# Mutating a minibinder against a Colwelliaceae DUF1311 protein

The target was a DUF1311 domain-containing protein from Colwelliaceae. Its site was a helical surface mixing hydrophobic, polar and acidic side chains.

Target sequence: MYKKALMTVPFLVMFIISSQAEARNKLADCEDLKNDESLLSRCLDGVIDTLDSELQTWINHHTFNLEEKALVNGRYSALKMFKRSQSNFISFRENDCRWRYLAISPDKGAGIAFKQCFVELTKARIIQLSTKTEAQ

Starting binder, 85 residues: MSLFDILQGMSPEELFAILSFLEEVAERHAKDSDYARKLLKMIRRQKRQFAKSIAKGLSPQARRYFQFAIAQLIRMLRRFLRRRQ

Backbone model:
């Protein structure tokens, strides 16, 4: 067996691209590591980095669109409130995952609980930001 | 051939060079137009965000965003320059 068969990769990429809510393939890869906390922690770091990149891209989309509108119509209130909403989300995510960590610490698994919380809240925010607004 | 088609075929280096060109043009007008000054701030933000995204490996999603942002910035600057005519 000299060459790996890469014929299945296009189909996996296609499913991931077509379903943003189904972008759990990297997180699912971490489930096999639950008996090795060090490996699980590193796996979750990779998932977090991917999700933070996706979140930032959606933040960029909304920020750009709101800045463009504000530049044309001189109204900055929507942009200001979006920035505040994002600041509030970041604070909420930190606090909500931190109390879960603190409820377990110094016991084993506190760090994993924090990272799983971080993944869950970030995925939910990406869905919120990627859902189209039904306004005209 | 549309602007989106042209941008889709470009490398990240070429896309960044377009942002640098848009920055230079907006900079020339920023002293005597609040619109151009604000557009310059938008362009500079996109350059910083693009550089950060390239350093992280520039995901397909991020690339599509920057193509969209650059296309819109070109249209906005073109519109501005026409109106100063």

Binder helices 3 and 4 lay against the target from about E54 to L71. All structures and effects were computed, not measured, with outcomes drawn from comparing predicted interfaces. Each round mutated the best design so far, called the reference.

## Round 1: R45->K, Q61->L

The predicted effect of R45->K with Q61->L was positive, and both were carried forward. On helix 4, leucine kept glutamine's contacts with target E54 and T57 and added W58, while binder Y65 reached target T57. On helix 3, lysine preserved the salt bridge to target E67. Extra hydrophobic packing plausibly helped, though neither mutation was tested alone.

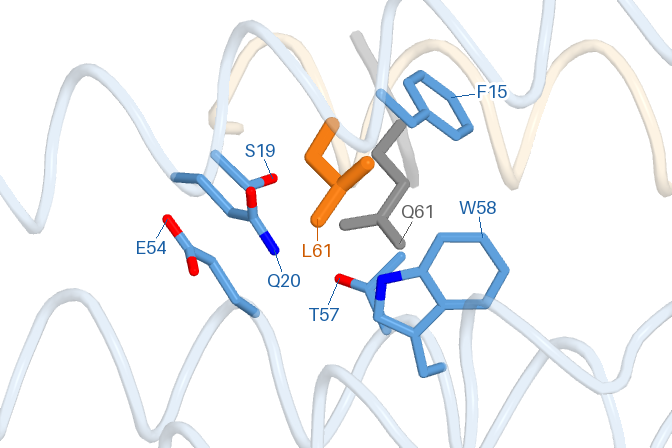
Q61->L near target E54, T57 and W58, with the old side chain gray, the new one orange and target residues blue. Only one of the repeated predictions is pictured each time, with dashes for its possible hydrogen bonds; only those that persist from model to model count as bonds in the text.

## Round 2: F68->W, R75->K

F68->W with R75->K scored level with the reference, which stayed. Tryptophan retained target H61 and F64 and added N65, but target F64 lost binder Y65 while gaining M76, so the changes may have cancelled out. Binder position 75 made no lasting contact either way.

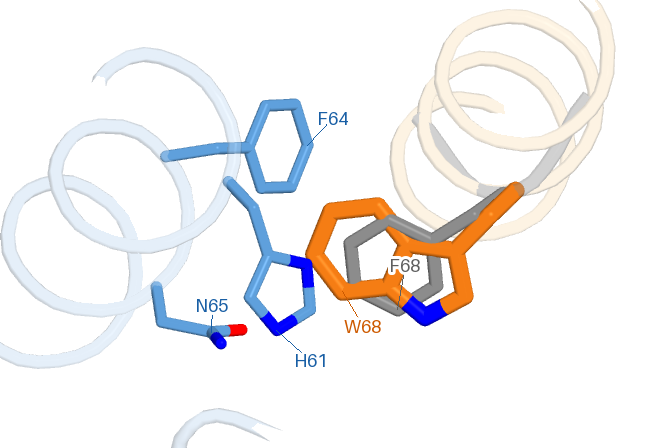
F68->W beside target H61, F64 and N65, with the old binder overlaid on the new pose.

## Round 3: F4->M, M42->Y, F68->I

The combination of F4->M, M42->Y and F68->I scored far below the reference. The binder could no longer be placed reliably. Its F4 had been outside the interface, whereas M42 and F68 had both met target F64, so reshaping them may have spoiled the fit around that ring.

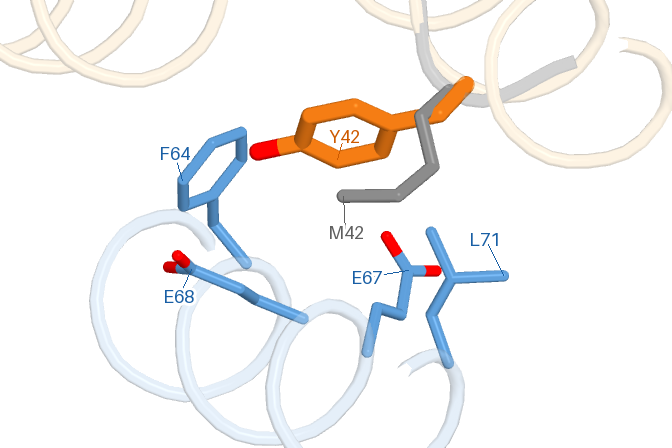
M42->Y overlaid on the earlier pose, near target F64, E67, E68 and L71.

## Round 4: P60->R, R64->Y, R75->Y

P60->R, R64->Y and R75->Y were together predicted to diminish binding sharply. None of these helix 4 positions had engaged the target consistently. The binder now sat differently, with R60 against target F15, Y64 against target L12 and Y75 still free. The new contacts apparently did not compensate for the move.

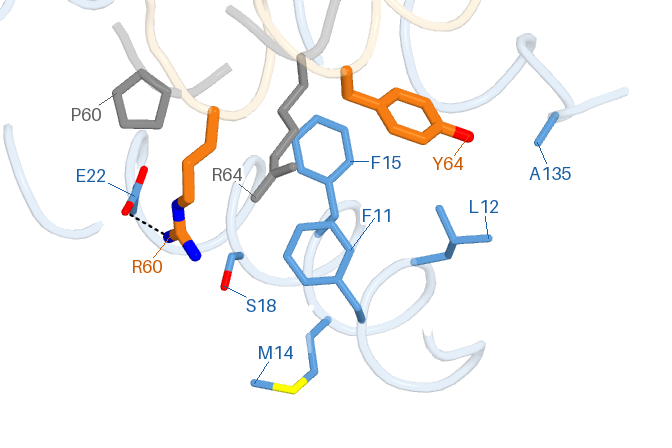
P60->R and R64->Y near target F11, L12, M14 and F15.

## Round 5: F4->M, Q46->S

Pairing F4->M with Q46->S was neutral by the score, and neither was kept. Binder position 4 stayed clear of the target. On helix 3, the shorter serine only grazed target F64, where glutamine had rested, suggesting that this contact contributed little.

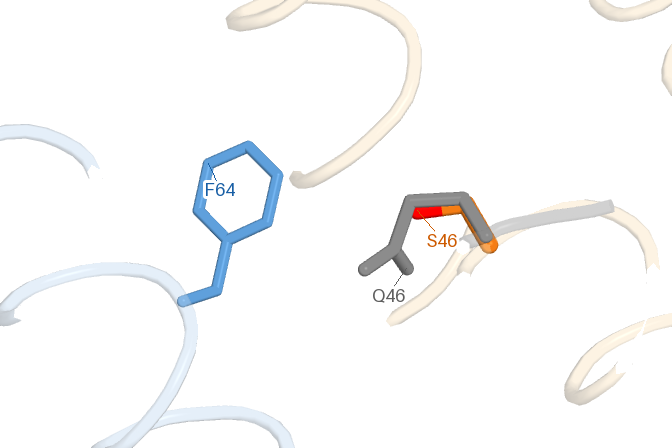
Q46->S beside target F64.

## Round 6: K38->E, A62->L

With K38->E and A62->L, the design was far inferior by the score. Glutamate still met target L71, and leucine only brushed target T57 and N60. However, the binder moved, and its Y65 lost target T57 and a hydrogen bond to the N60 backbone. Either negative charge near an acidic surface or added bulk could have been responsible.

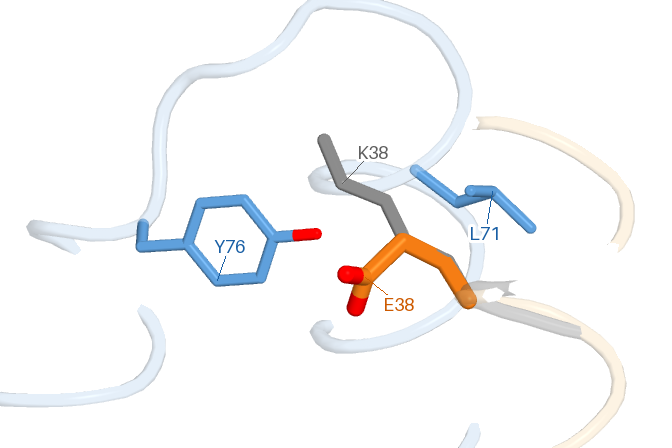
K38->E near target L71 and Y76, with the old binder superposed.

## Round 7: L61->Y, F68->E

L61->Y plus F68->E had a strongly negative predicted effect. In the displaced binder, tyrosine lost target W58 and only skimmed E54 and T57. The new glutamate held neither target H61 nor F64, so two hydrophobic contact points were eroded at once.

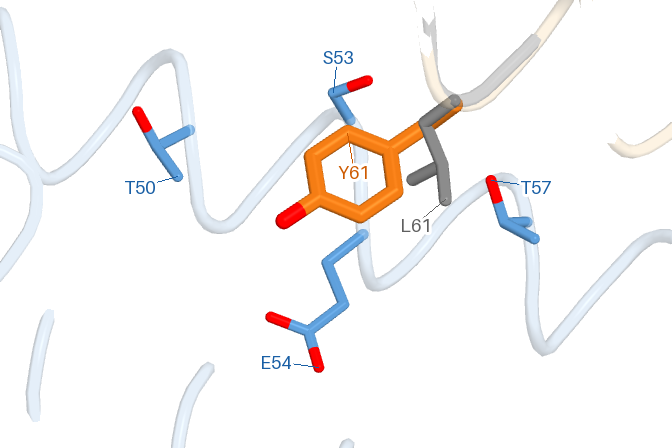
L61->Y near target T50, S53, E54 and T57, with the old binder superposed.

## Round 8: Q8->E, Q49->L, Q72->R

Q8->E, Q49->L and Q72->R were together predicted to boost binding, and all entered the reference. Arginine kept glutamine's contact with target F64 and formed a salt bridge to target E68, a job suited to its long stem and charged tip. Binder K45 also no longer sat near the positive target K83.

Binder position 8 remained outside the interface and 49 only grazed target N60. Arginine was therefore the likeliest contributor, although it was not isolated.

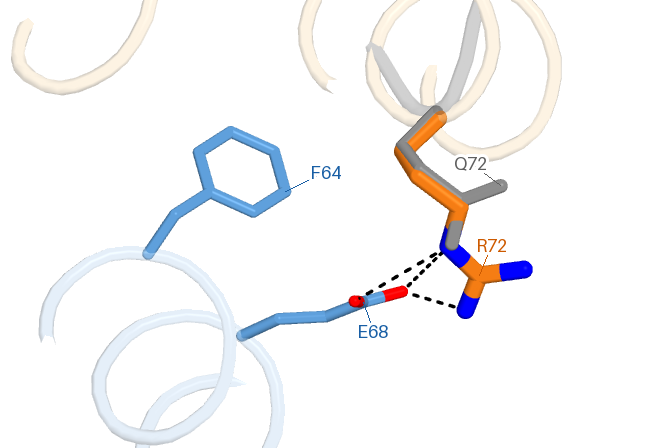
Q72->R beside target F64 and E68.

## Round 9: Y35->T, M42->L, Q46->I

The helix 3 mutations Y35->T, M42->L and Q46->I scored far below the reference. Threonine hardly reached target L71, leucine lost methionine's contact with target E68, and isoleucine kept target F64. Binder F68 also left target H61. Shorter, branched side chains may have covered this surface less well.

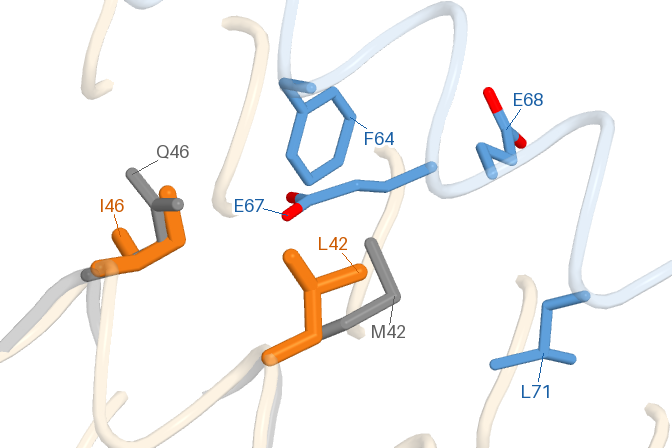
M42->L and Q46->I near target F64, E67, E68 and L71.

## Round 10: F21->A, F68->Y

F21->A with F68->Y left the score essentially unchanged, and neither was adopted. Tyrosine kept target H61 and F64 and added a hydrogen bond to target N65. Such bonds often gain little because they replace bonds to water. Binder position 21, on helix 2, lay outside the interface.

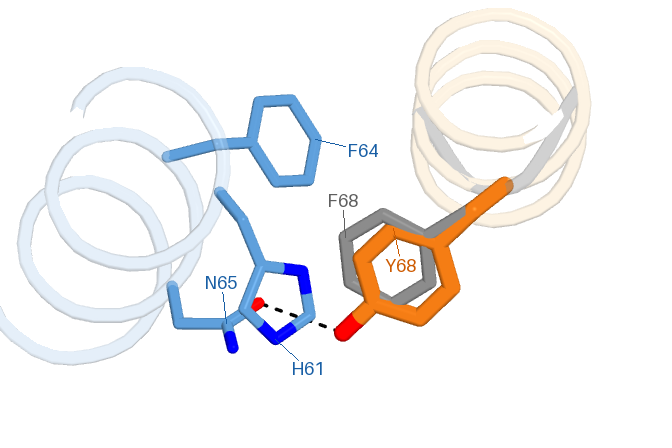
F68->Y beside target H61, F64 and N65, with the old binder superposed.

## Round 11: F4->Q, L7->M, I18->V

The predicted effect of F4->Q, L7->M and I18->V was neutral, so the reference stood. These positions on helices 1 and 2 had no regular target partner before or after. Binder R72 gained a hydrogen bond to target N65 without evident benefit.

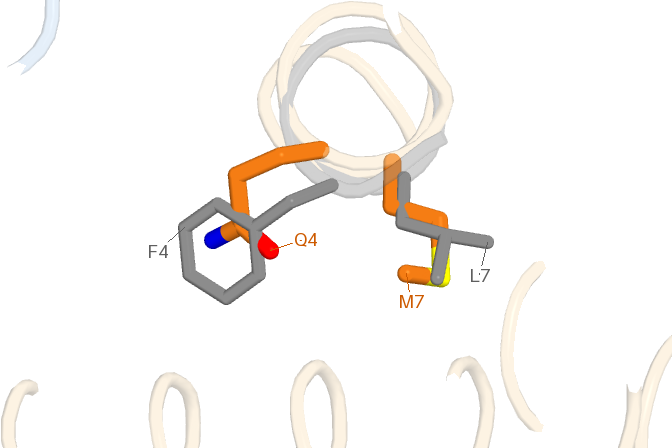
F4->Q and L7->M, with the old binder superposed and no target residue close enough to draw.

## Round 12: K45->R, F68->Y, A69->T

A variant carrying K45->R, F68->Y and A69->T scored on a par with the reference and was set aside. Tyrosine again hydrogen-bonded to target N65, and threonine kept alanine's contact with target F64. The salt bridge to target E67 disappeared, and binder positions 65 and 68 left target F64. The contacts did not explain why those losses cost so little.

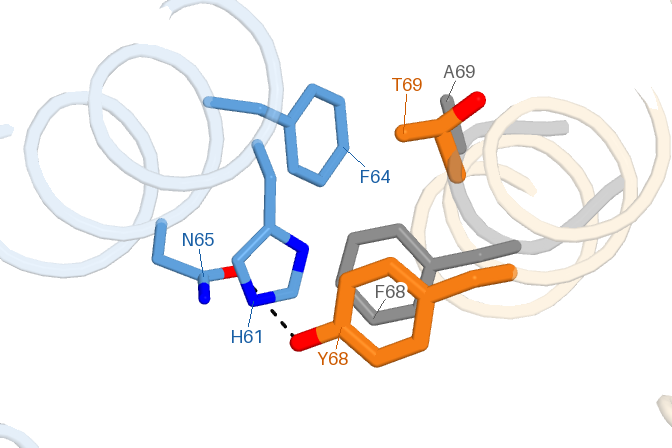
F68->Y and A69->T beside target H61, F64 and N65.

## Round 13: K38->R, L49->D, L61->F

K38->R, L49->D and L61->F gave a design inferior by the score. Arginine added target Y76, but phenylalanine lost target E54, and aspartate remained marginal at target N60. Binder K45 lost its bridge to target E67, and binder Q46 left target F64. These losses presumably outweighed the gain.

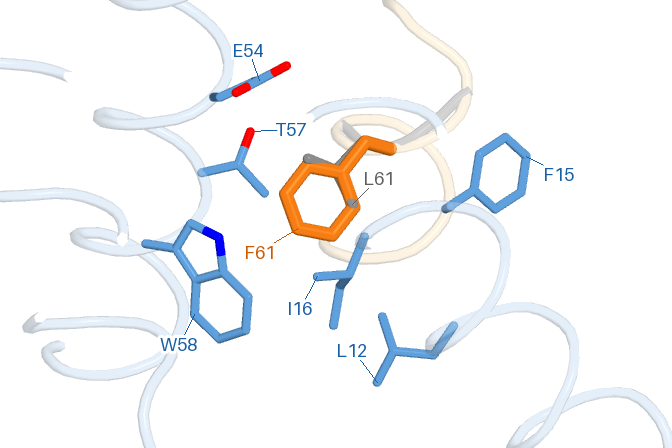
L61->F near target E54, T57 and W58, with the old binder superposed.

## Round 14: Y65->F, R72->L, L73->M

For Y65->F, R72->L and L73->M, the predicted effect was strongly negative. No dependable binding arrangement emerged. All three original residues had met target F64, and leucine could not replace arginine's bridge to target E68, but the individual costs remained unknown.

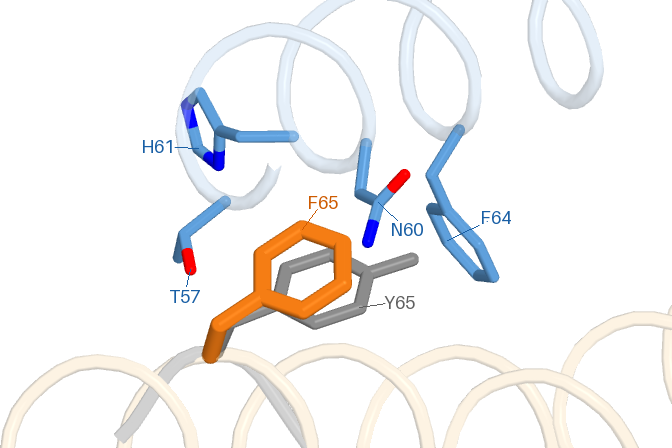
Y65->F overlaid on the earlier pose, near target T57, N60, H61 and F64.

## Round 15: L49->I, A62->S, R72->E

L49->I, A62->S and R72->E together scored below the reference. Isoleucine made fuller contact with target N60, and serine, like alanine, skimmed target T57. Glutamate still lay against target F64 but placed a negative charge beside target E68. Turning attraction into repulsion was the probable cause.

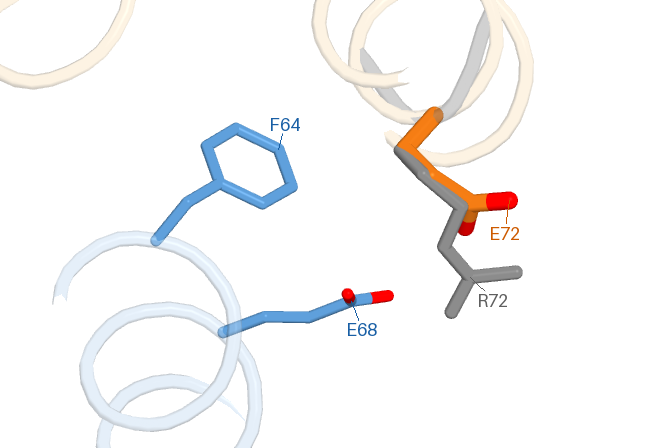
R72->E beside target F64 and E68, with the old binder superposed.

## Round 16: Y35->R, K45->V, A69->Y

Combining Y35->R, K45->V and A69->Y was predicted to diminish binding greatly. Arginine replaced packing against target L71 with a hydrogen bond to its backbone, and valine lost the bridge to target E67. Tyrosine spread across target N60, H61 and F64, perhaps wedging the binder into its altered position. Despite gains elsewhere, binder L61, Y65 and F68 lost target E54, F64 and H61, respectively.

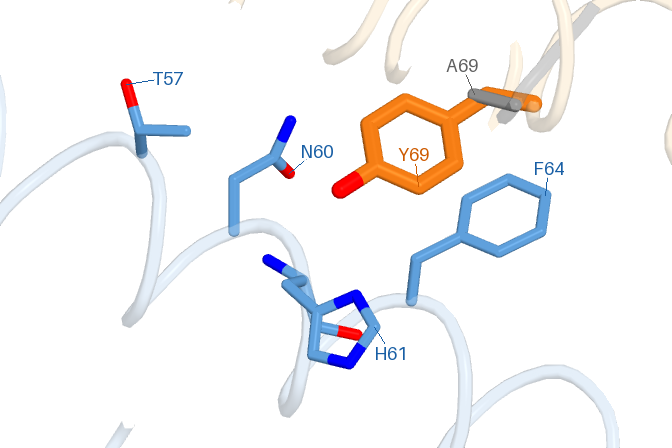
A69->Y near target T57, N60, H61 and F64.

## Round 17: I18->V, S53->A

I18->V and S53->A made no appreciable difference to the score and were not retained. Both were modest changes, on helices 2 and 3, at positions without persistent target contacts.

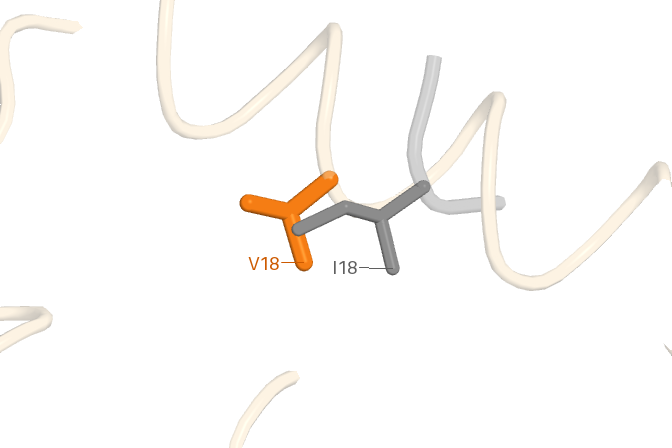
I18->V, with no target residue close enough to draw.

## Round 18: L49->F, Y65->W, R72->Y

After L49->F, Y65->W and R72->Y, the design was much inferior by the score. Phenylalanine reached target Q56, T57 and N60, and tryptophan kept tyrosine's partners. Yet the bridge to target E68 vanished, the binder moved, and its F68 left target H61 and F64. Crowding and lost charge pairing may both have contributed.

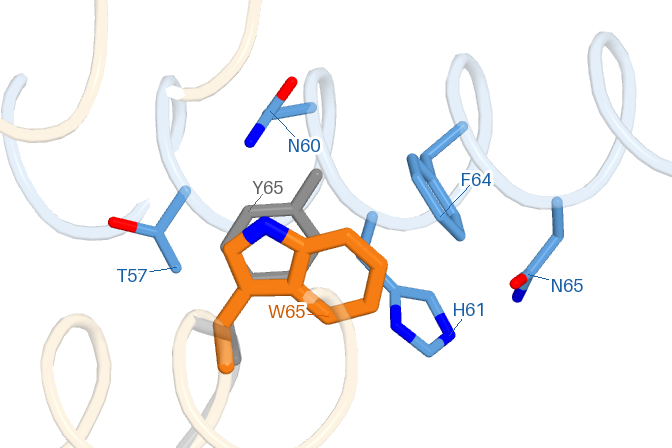
Y65->W near target T57, N60, H61 and F64, with the old binder superposed.

## Round 19: Q46->V, A62->N, Y65->K

Q46->V, A62->N and Y65->K together scored far below the reference. The modelled complex was too uncertain to read contacts from. Binder Q46 had met target F64 and A62 had been peripheral, while Y65 had spanned target T57, N60, H61 and F64. A flexible, charged lysine was probably a poor substitute for that ring.

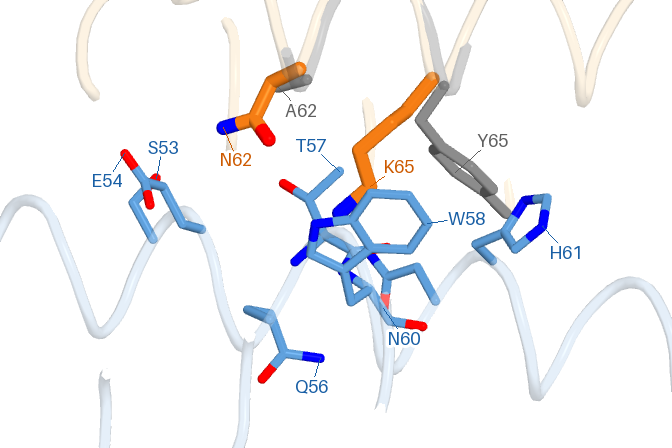
Y65->K and A62->N overlaid on the earlier pose, near target T57, W58, N60 and H61.

## The resulting design and what the predictions favored

The best design came from round 8 and was superior to the start by the score, with a confidently predicted interface. It carried Q8->E, R45->K, Q49->L, Q61->L and Q72->R.

Final sequence: MSLFDILEGMSPEELFAILSFLEEVAERHAKDSDYARKLLKMIRKQKRLFAKSIAKGLSPLARRYFQFAIARLIRMLRRFLRRRQ

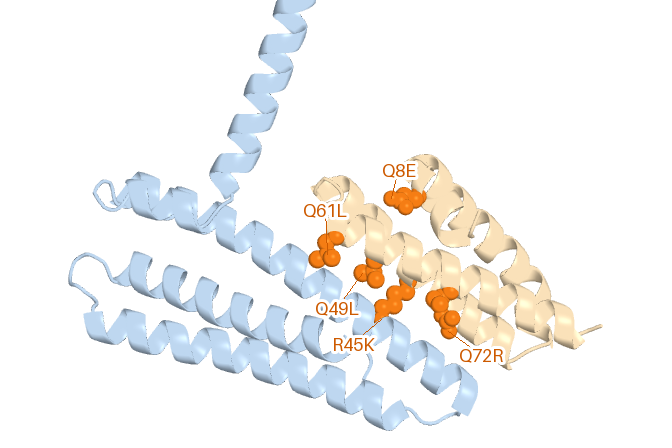
The final complex, with the target pale blue, the binder pale orange and side chains that differ from the start as orange spheres.

The predictions favored surrounding target F64 with binder M42, Q46, Y65, F68, A69, R72 and L73. At one end of the site, binder L61 reached target W58. At the other, binder Y35 and K38 covered target L71, and binder M76 met target E68. Positive side chains suited the acidic patch, with binder K45 paired to target E67 and binder R72 to target E68.

On the binder, position 68 accepted phenylalanine, tyrosine or tryptophan, 69 accepted alanine or threonine, and 46 tolerated serine. Every variant that replaced Y35, M42 or Y65 scored far below its reference.

The predictions argued against removing the positive charge at binder position 72, placing a non-aromatic residue at 68, swapping L61 for an aromatic ring, or putting bulky side chains at 62 or 69. Because mutations always came in groups, each of these preferences remained an inference.